# Sequence variation at a nanobody interface with an Actinomyces DUF7718 protein

The surface covered by this nanobody consists of one face of a helix and the strands beside it. The helix presents aromatic, aliphatic and charged side chains, while the strands offer a hydrophobic patch with acidic residues nearby. The target is a DUF7718 domain-containing protein from Actinomyces, and the sequence shown may be one domain of it.

Target sequence: MELPDGGYRPPPIHVCEDETYPIDVGPISGPGRHRIVIRLRTYRGRVVDYALQHEWRSSPDDGWQPVFRIDTRHGCIHSHQYHRDRDRETRPIQVLGRNDHAILGASYDESYKQVIDCMEQHFRSWQR

Starting nanobody: DVQLVESGGGLVQPGGSLRLSCAASGRILLVYNVGWFRQAPGKEREFIGAIRWVDDKKYYAVSEKGRFTISRDNSKNTLYLQMNSLRPEDTAVYYCAAQPPGYRIYDVENASYWGQGTLVTVSS

Folding the sequences together gives this model.
């Protein structure tokens, strides 16, 4: 499935700050631990590109598995719902036009809230 | 649900001290950056200082001149603001607010959650 591309591209990486923030959330329900990996690109203090990925692992010796992701690649804010035993689902959220740079900050805030508030729901979906 | 509740406001004389608390429910302090703002009558909301969740780095507004100290107690899920050498211009409603991590600028537009505020009055 192809995502719509509105033409938005963030500023060139060399004028931006690009940071990754892993946040260990710990257990939610059942065994294992959850985390959120945040990638942010900022330009003059403003968010211009991001990825938020909810991950889970069963024990410290296991690798992290993706559970749910929102990112802004390819001119579109979109989500991925991952599953343990089937193909992931991809859904567009908002098409980003060439001049939509001002939307990214509010979008990041809303997407972060969704990922935090819905972690248990996304994990149950992953398990099915 | 996620909630922030401020307490510790009241009436204090100039030169006095006051300690404000912000009790957080849920995982707010683990997953959000939390900071202090204030709003004096007739003025815009003003940033005071914040803790960056990821590395516990603290930021303060330049105008505070070292009079205010932010700290937290993770076991009580509480953020504190210690205010010393208080002046009449510090009279305001003080708010705590939670913002998604990664921002370097604490701004009212970026906060996901606000407390209801606690009034501090510094009488001359």
């Amino acid at each position: 499935m192809e995502l719509p591309d509105g033409g938005y591209r963030p500023p060139p990486i060399h004028v931006c700050e690009d940071e990754t923030y892993p946040i260990d959330v710990g257990p939610i329900s059942g065994p294992g631990r959850h985390r959120i990996v945040i990638r942010l690109r900022t330009y003059r203090g403003r968010v211009v590109d991001y990825a938020l990925q909810h991950e889970w692992r069963s024990s410290p010796d296991d690798g992290w598995q993706p559970v749910f992701r929102i990112d802004t690649r390819h001119g579109c804010i979109h989500s991925h719902q991952y599953h343990r035993d089937r193909d992931r689902e991809t859904r567009p959220i908002q098409v980003l036009g060439r001049n939509d740079h001002a939307i990214l900050g509010a979008s990041y805030d809303e997407s972060y809230k969704q990922v935090i508030d819905c972690m248990e729901q996304h994990f149950r979906s992953w398990q099915r | 649900d996620v909630q922030l509740v401020e307490s510790g406001g009241g009436l204090v004389q100039p030169g006095g001290s006051l300690r404000l608390s912000c009790a957080a429910s849920g995982r707010i302090l683990l997953v959000y950056n939390v900071g202090w703002f204030r709003q004096a009558p007739g003025k815009e909301r003003e940033f005071i200082g914040a803790i960056r969740w990821v590395d516990d780095k603290k930021y303060y507004a330049v105008s505070e001149k070292g009079r205010f100290t932010i700290s937290r107690d993770n076991s009580k899920n509480t953020l504190y603001l210690q205010m010393n050498s208080l002046r009449p211009e510090d009279t305001a409603v003080y708010y705590c607010a939670a913002q998604p991590p990664g921002y370097r600028i604490y701004d009212v537009e970026n906060a996901s959650y606000w407390g209801q505020g606690t009034l501090v009055t510094v009488s001359s």

Every structure and outcome described here is computed, and none rests on a measurement. Residues are numbered sequentially along each chain, without an antibody numbering scheme. Each step is compared with the parent sequence, meaning the best design up to that point.

## CDR1 and the target helix

Adding V31I and Y113H to the binder should make binding far weaker. In the parent sequence, V31 of CDR1 rests against target I116 and forms a backbone hydrogen bond to target Y112, while Y113 of CDR3 only grazes target K113 and D117. The variant cannot be placed reliably on the target, so its contacts are unknown, and neither change can be blamed alone.

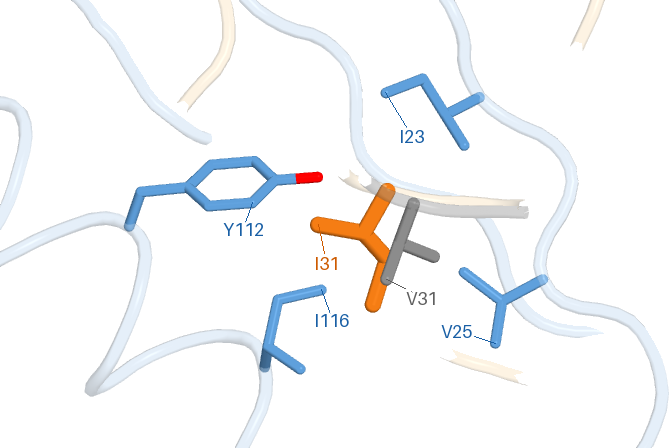
V31I, with the variant laid onto the parent's pose, showing the old side chain in gray, the new one in orange and target I23, V25, Y112 and I116 in blue. Here and below, any dashes link polar atoms that lie close in one sampled model; the text counts only contacts that most of the models share.

As a result of Y32R, much of the predicted affinity is lost. Binder Y32 lies against target Y112, whereas the arginine variant finds no dependable binding position. A flexible, charged side chain is presumably a poor substitute for a ring at this aromatic contact.

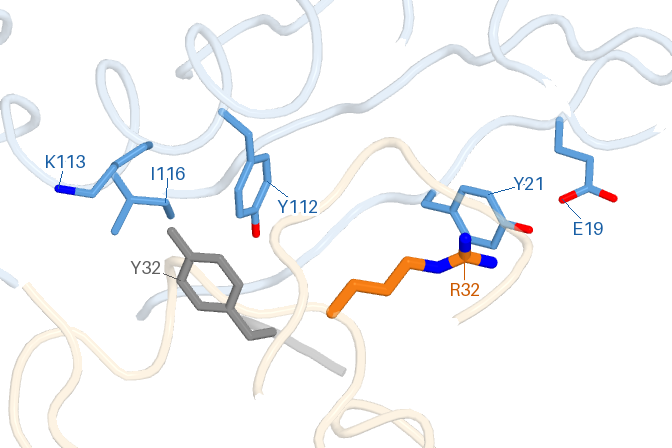
Y32R, overlaid on the parent's pose, with target E19, Y21, Y112, K113 and I116.

The next step combines V31T, Y32T and Y113D, and the predicted effect is a large reduction in binding. Again the modelled complex is uncertain. Removing the ring that meets target Y112 is a plausible cause, consistent with Y32R, although the other changes may contribute.

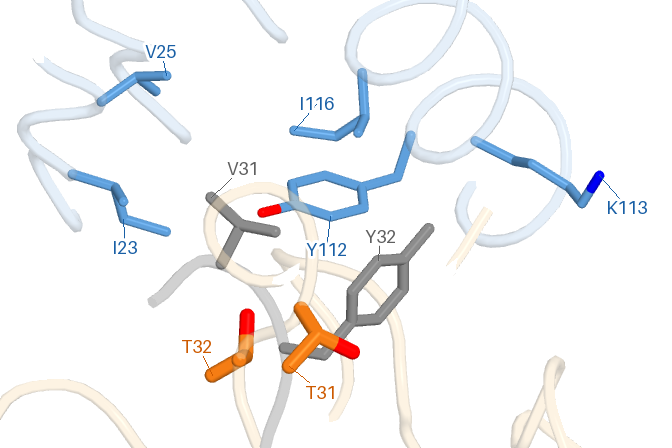
Y32T and V31T, overlaid on the parent's pose, with target I23, V25, Y112, K113 and I116.

## CDR3 between helix and strands

If P101V is made, the binder is expected to bind far worse. Binder P101 sits among target I23 and I38 on the strands and Y112 on the helix, with its backbone hydrogen-bonded to target Y108. Valine is also nonpolar, yet it yields no reliable complex, which suggests that proline's shape or its restraint of the backbone matters.

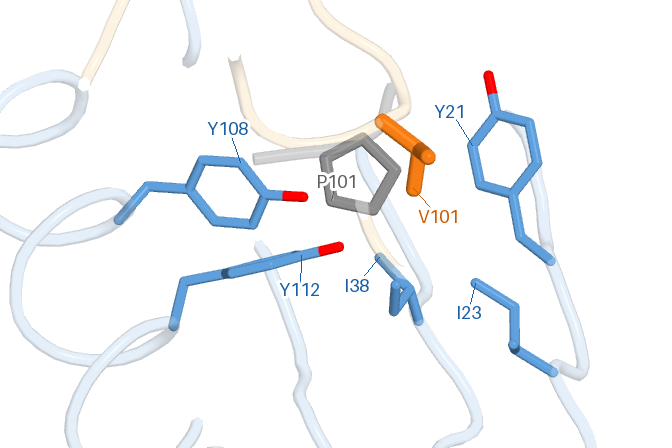
P101V with target Y21, I23, I38, Y108 and Y112.

For the variant carrying R52K and R104F, binding probably deteriorates, according to the prediction. Neither arginine nor lysine at binder position 52, in CDR2, keeps contact with the target. Binder R104 forms a salt bridge with target E17, and phenylalanine offers no lasting contact in its place. The lost charge pair is the likelier explanation, though it is not tested separately.

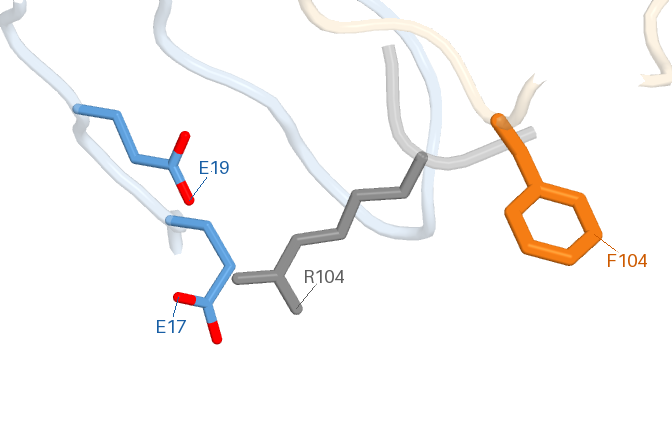
R104F with target E17 and E19.

Relative to the parent sequence, P101Y does essentially nothing to predicted binding. The tyrosine keeps target I23, exchanges side-chain contact with I38 and Y112 for Y21, and forms backbone hydrogen bonds to both Y108 and Y112. Binder V31 gains contact with target I23 and Y112, but binder W53 leaves I23, binder P100 leaves target D109, and binder Y103 loses its hydrogen bond to D109. Gains and losses may cancel, and the starting design remains the parent sequence.

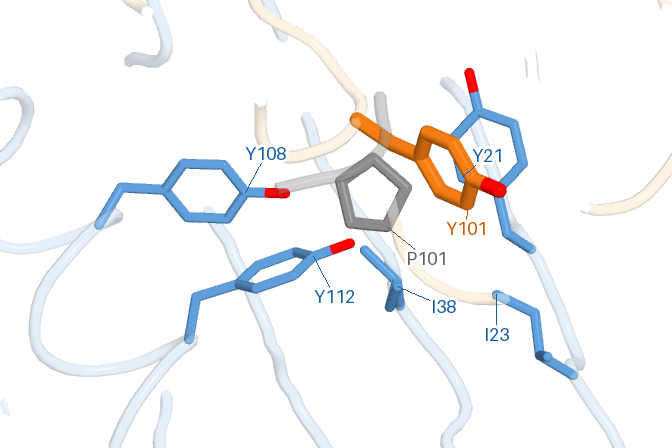
P101Y with target Y21, I23, I38, Y108 and Y112.

Introducing Y103N should make modelled binding tighter. Binder Y103 lies against target V47, Y108 and D109, hydrogen-bonding to D109 and the backbone of G105. The smaller asparagine instead bonds to target E17 and, through the backbone, E19. Binder R104 now meets target Y108 and pairs with D109, while binder I105 makes a backbone-to-backbone hydrogen bond with target G45. The benefit may therefore come from rearrangement of the loop as a whole. Y103N is carried forward.

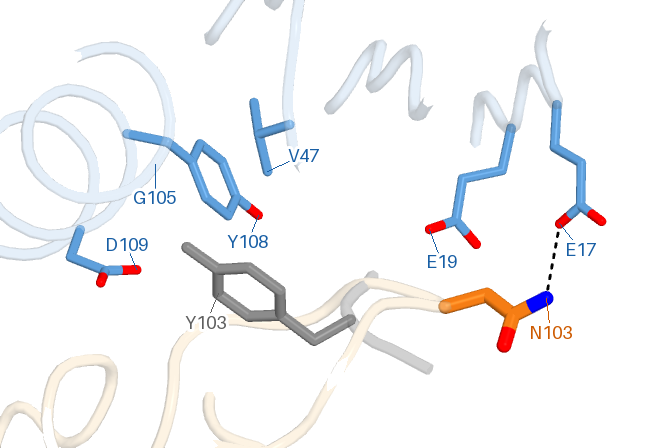
Y103N with target E17, E19, V47, G105, Y108 and D109.

## The loops around the hydrophobic patch

With V31T, W53A and Y113W together, predicted affinity is gained. Binder T31, similar in shape to valine, keeps target I116 and the backbone bond to Y112, and also reaches I23. Binder W53 has no persistent contact in this parent sequence, and alanine just brushes target I23. At binder position 113, tryptophan gives up a hydrogen bond to target D117 but lies across D109 as well as K113.

Elsewhere, binder V2, R27 and P101 gain contacts with target K113, I28 and I23, respectively, while the backbone bonds to target E19 and G45 disappear. Broader packing may outweigh those losses, but no single change can be credited. All three enter the parent sequence.

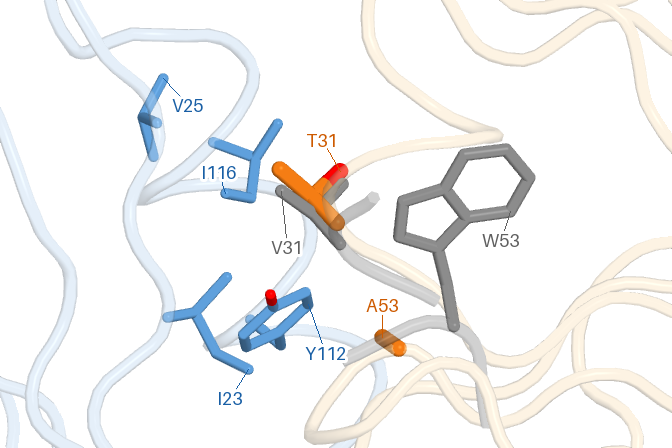
V31T and W53A with target I23, V25, Y112 and I116.

The following step pairs L30I with N103Y, and the prediction is enhanced binding. Binder L30 scarcely reaches target I23, whereas isoleucine settles against the hydrophobic V25. Binder N103 by now only skims the target, and the returning tyrosine recovers target V47, Y108 and D109, including the hydrogen bond to D109. Binder Y32 gains target I116, and binder R104 loses its salt bridge to D109. Since the opposite change at position 103 was favored earlier, its preference may depend on the surrounding sequence, or L30I may supply the gain. Both changes are kept.

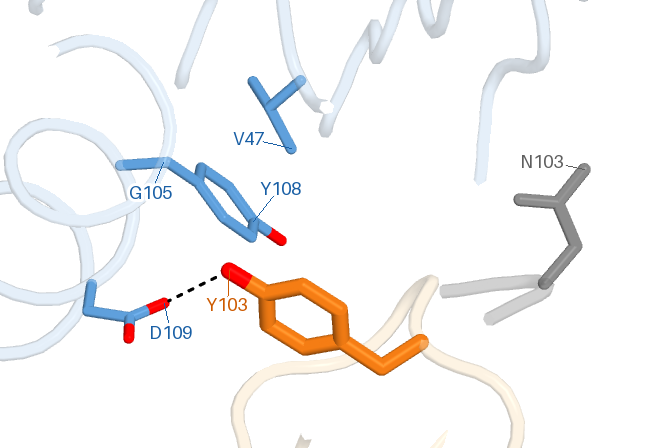
N103Y, with the old binder laid onto the new pose, beside target V47, G105, Y108 and D109.

If T31V, P100W and W113Q are made, the binder is predicted to bind far worse. Binder position 31 keeps its contacts. Binder P100 fits against target Y108, D109 and Y112, and tryptophan there trades Y108 for K113 while adding a hydrogen bond to D109. Binder Q113 loses the hold that W113 had on the helix, and binder D1, V2 and I30 also lose interactions. Bulk at position 100 and the missing ring at 113 could each be responsible.

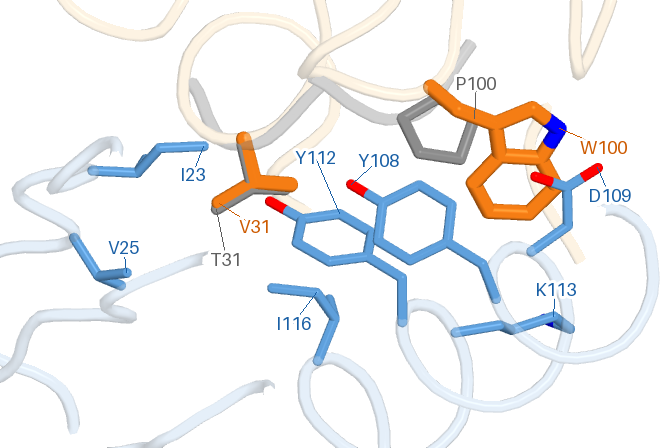
P100W and T31V with target I23, V25, Y108, D109, Y112, K113 and I116.

For the D55G variant, computed binding deteriorates. Neither residue at this CDR2 position stays in touch with the target, so direct contacts do not explain the result. Binder I30 leaves target V25, while binder T31 and S112 gain packing against target I23 and D109, respectively. Glycine may act indirectly by loosening the loop.

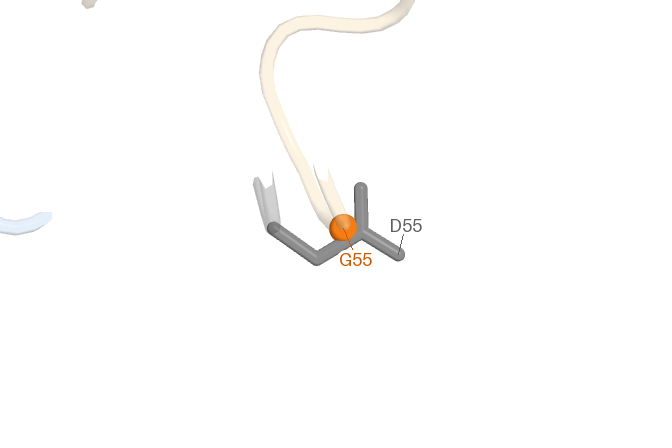
D55G, with no target residue close enough to be drawn.

## The surroundings of target Y112

What P101W does to predicted binding, relative to the parent sequence, is reduce it greatly. Tryptophan retains all of proline's partners and adds target Y21 and a backbone hydrogen bond to Y112. The contacts alone do not account for the loss, but fitting a large ring here, without proline's restraint, may cost more than it returns.

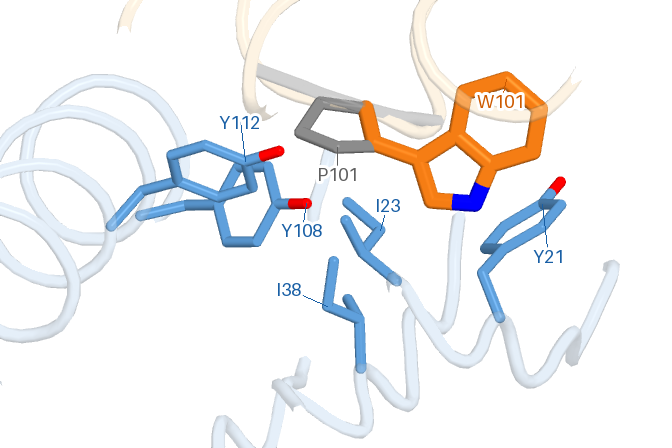
P101W with target Y21, I23, I38, Y108 and Y112.

Adding T31W and P101V is expected to make binding far weaker. Both residues keep the earlier contacts, with binder W31 also reaching target V25 and binder V101 reaching target Y21. Binder Y103 and R104 regain polar interactions with target G105 and E17, but binder D1 loses its salt bridge to target K113 and its backbone bond to D117. P101V alone fared badly earlier, so the effect of T31W remains unresolved.

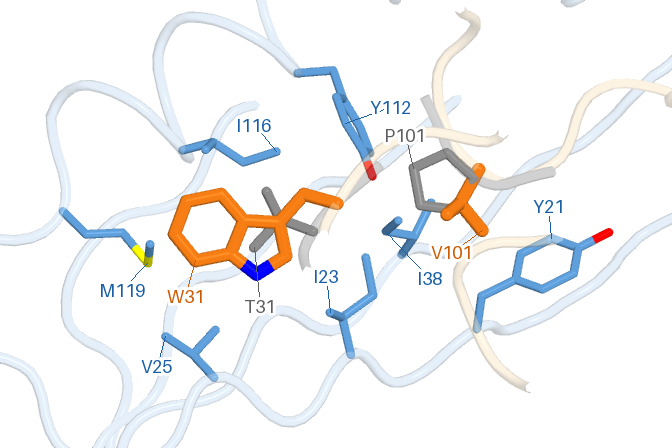
P101V and T31W with target Y21, I23, V25, I38, Y112, I116 and M119.

As a result of Y32Q, modelled affinity falls steeply. Binder Y32 spans target Y112 and I116, whereas glutamine reaches only Y112. Binder R27 and T31 pick up contacts on the helix, but binder D1 again disengages. As with Y32R, a flexible polar side chain seems unable to replace the flat aromatic surface.

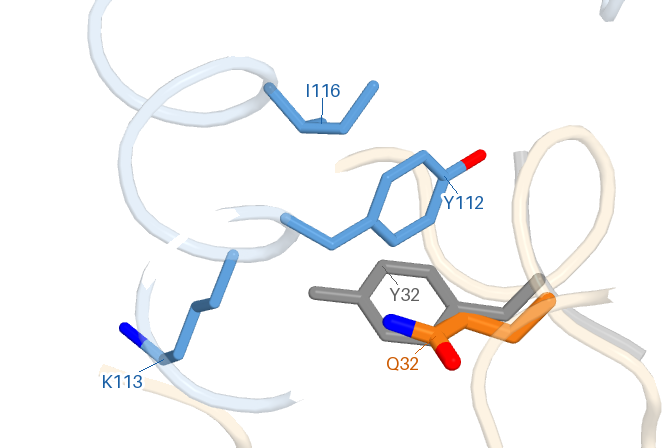
Y32Q with target Y112, K113 and I116.

P101Y is then examined in the current parent sequence, where the predicted effect is reduced binding. Tyrosine keeps proline's partners and adds target Y21 and a backbone bond to Y112, so no lost contact explains the decline. The same change was roughly neutral in the starting design, which suggests that tolerance for it depends on the rest of the interface.

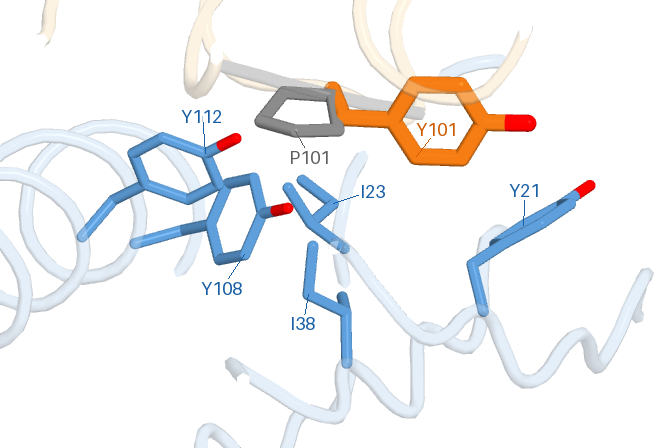
P101Y with target Y21, I23, I38, Y108 and Y112.

If T31V and P101F are made, the binder is predicted to bind far worse. Valine preserves the contacts of binder T31, while phenylalanine exchanges target I23 for Y21. Binder Y103 gains a hydrogen bond to the backbone of target G105, but binder V2 and I30 separate from target K113 and V25. The other results at position 101 point to the loss of proline, although a contribution from T31V cannot be excluded.

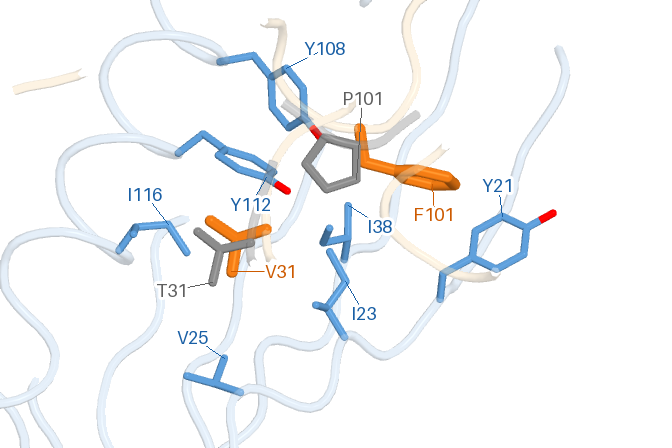
P101F and T31V with target Y21, I23, V25, I38, Y108, Y112 and I116.

## The interface as a whole

The best design of the series is the one obtained with L30I and N103Y. It differs from the start by L30I, V31T, W53A and Y113W, is predicted to bind far better, and has a confidently modelled interface.

Final nanobody: DVQLVESGGGLVQPGGSLRLSCAASGRILITYNVGWFRQAPGKEREFIGAIRAVDDKKYYAVSEKGRFTISRDNSKNTLYLQMNSLRPEDTAVYYCAAQPPGYRIYDVENASWWGQGTLVTVSS

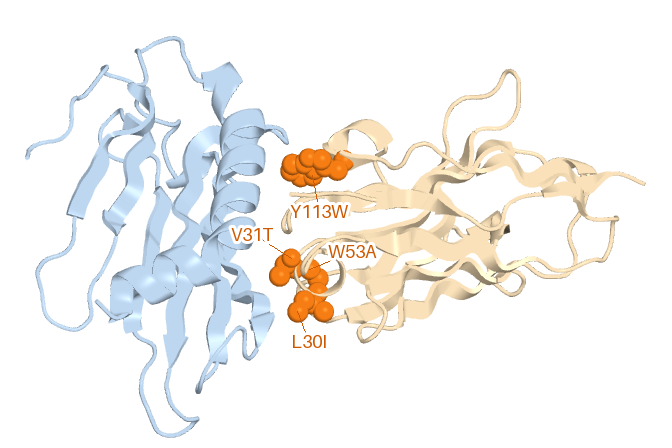
The final complex, with the target in pale blue, the binder in pale orange and the side chains that differ from the start as orange spheres.

The predictions favor a binder that encloses target Y112 and bridges the helix and strands. Proline is preferred at binder position 101, against target I23, I38 and Y112, and tyrosine at position 32, across target Y112 and I116. Single changes support both preferences. Combined changes give less direct support to proline at binder position 100, isoleucine at 30 against target V25, a small branched residue such as threonine at 31 beside target I116, and tryptophan at 113 over target D109 and K113. Binder position 103 accepts tyrosine or asparagine depending on context, and position 53 does not appear to need a large ring.

The predictions disfavor flexible polar replacements for binder Y32, glycine at position 55 and, less certainly, loss of the charge at 104. No replacement tried for binder P101 improves predicted binding, even when it touches more of the target, so added bulk there is best avoided.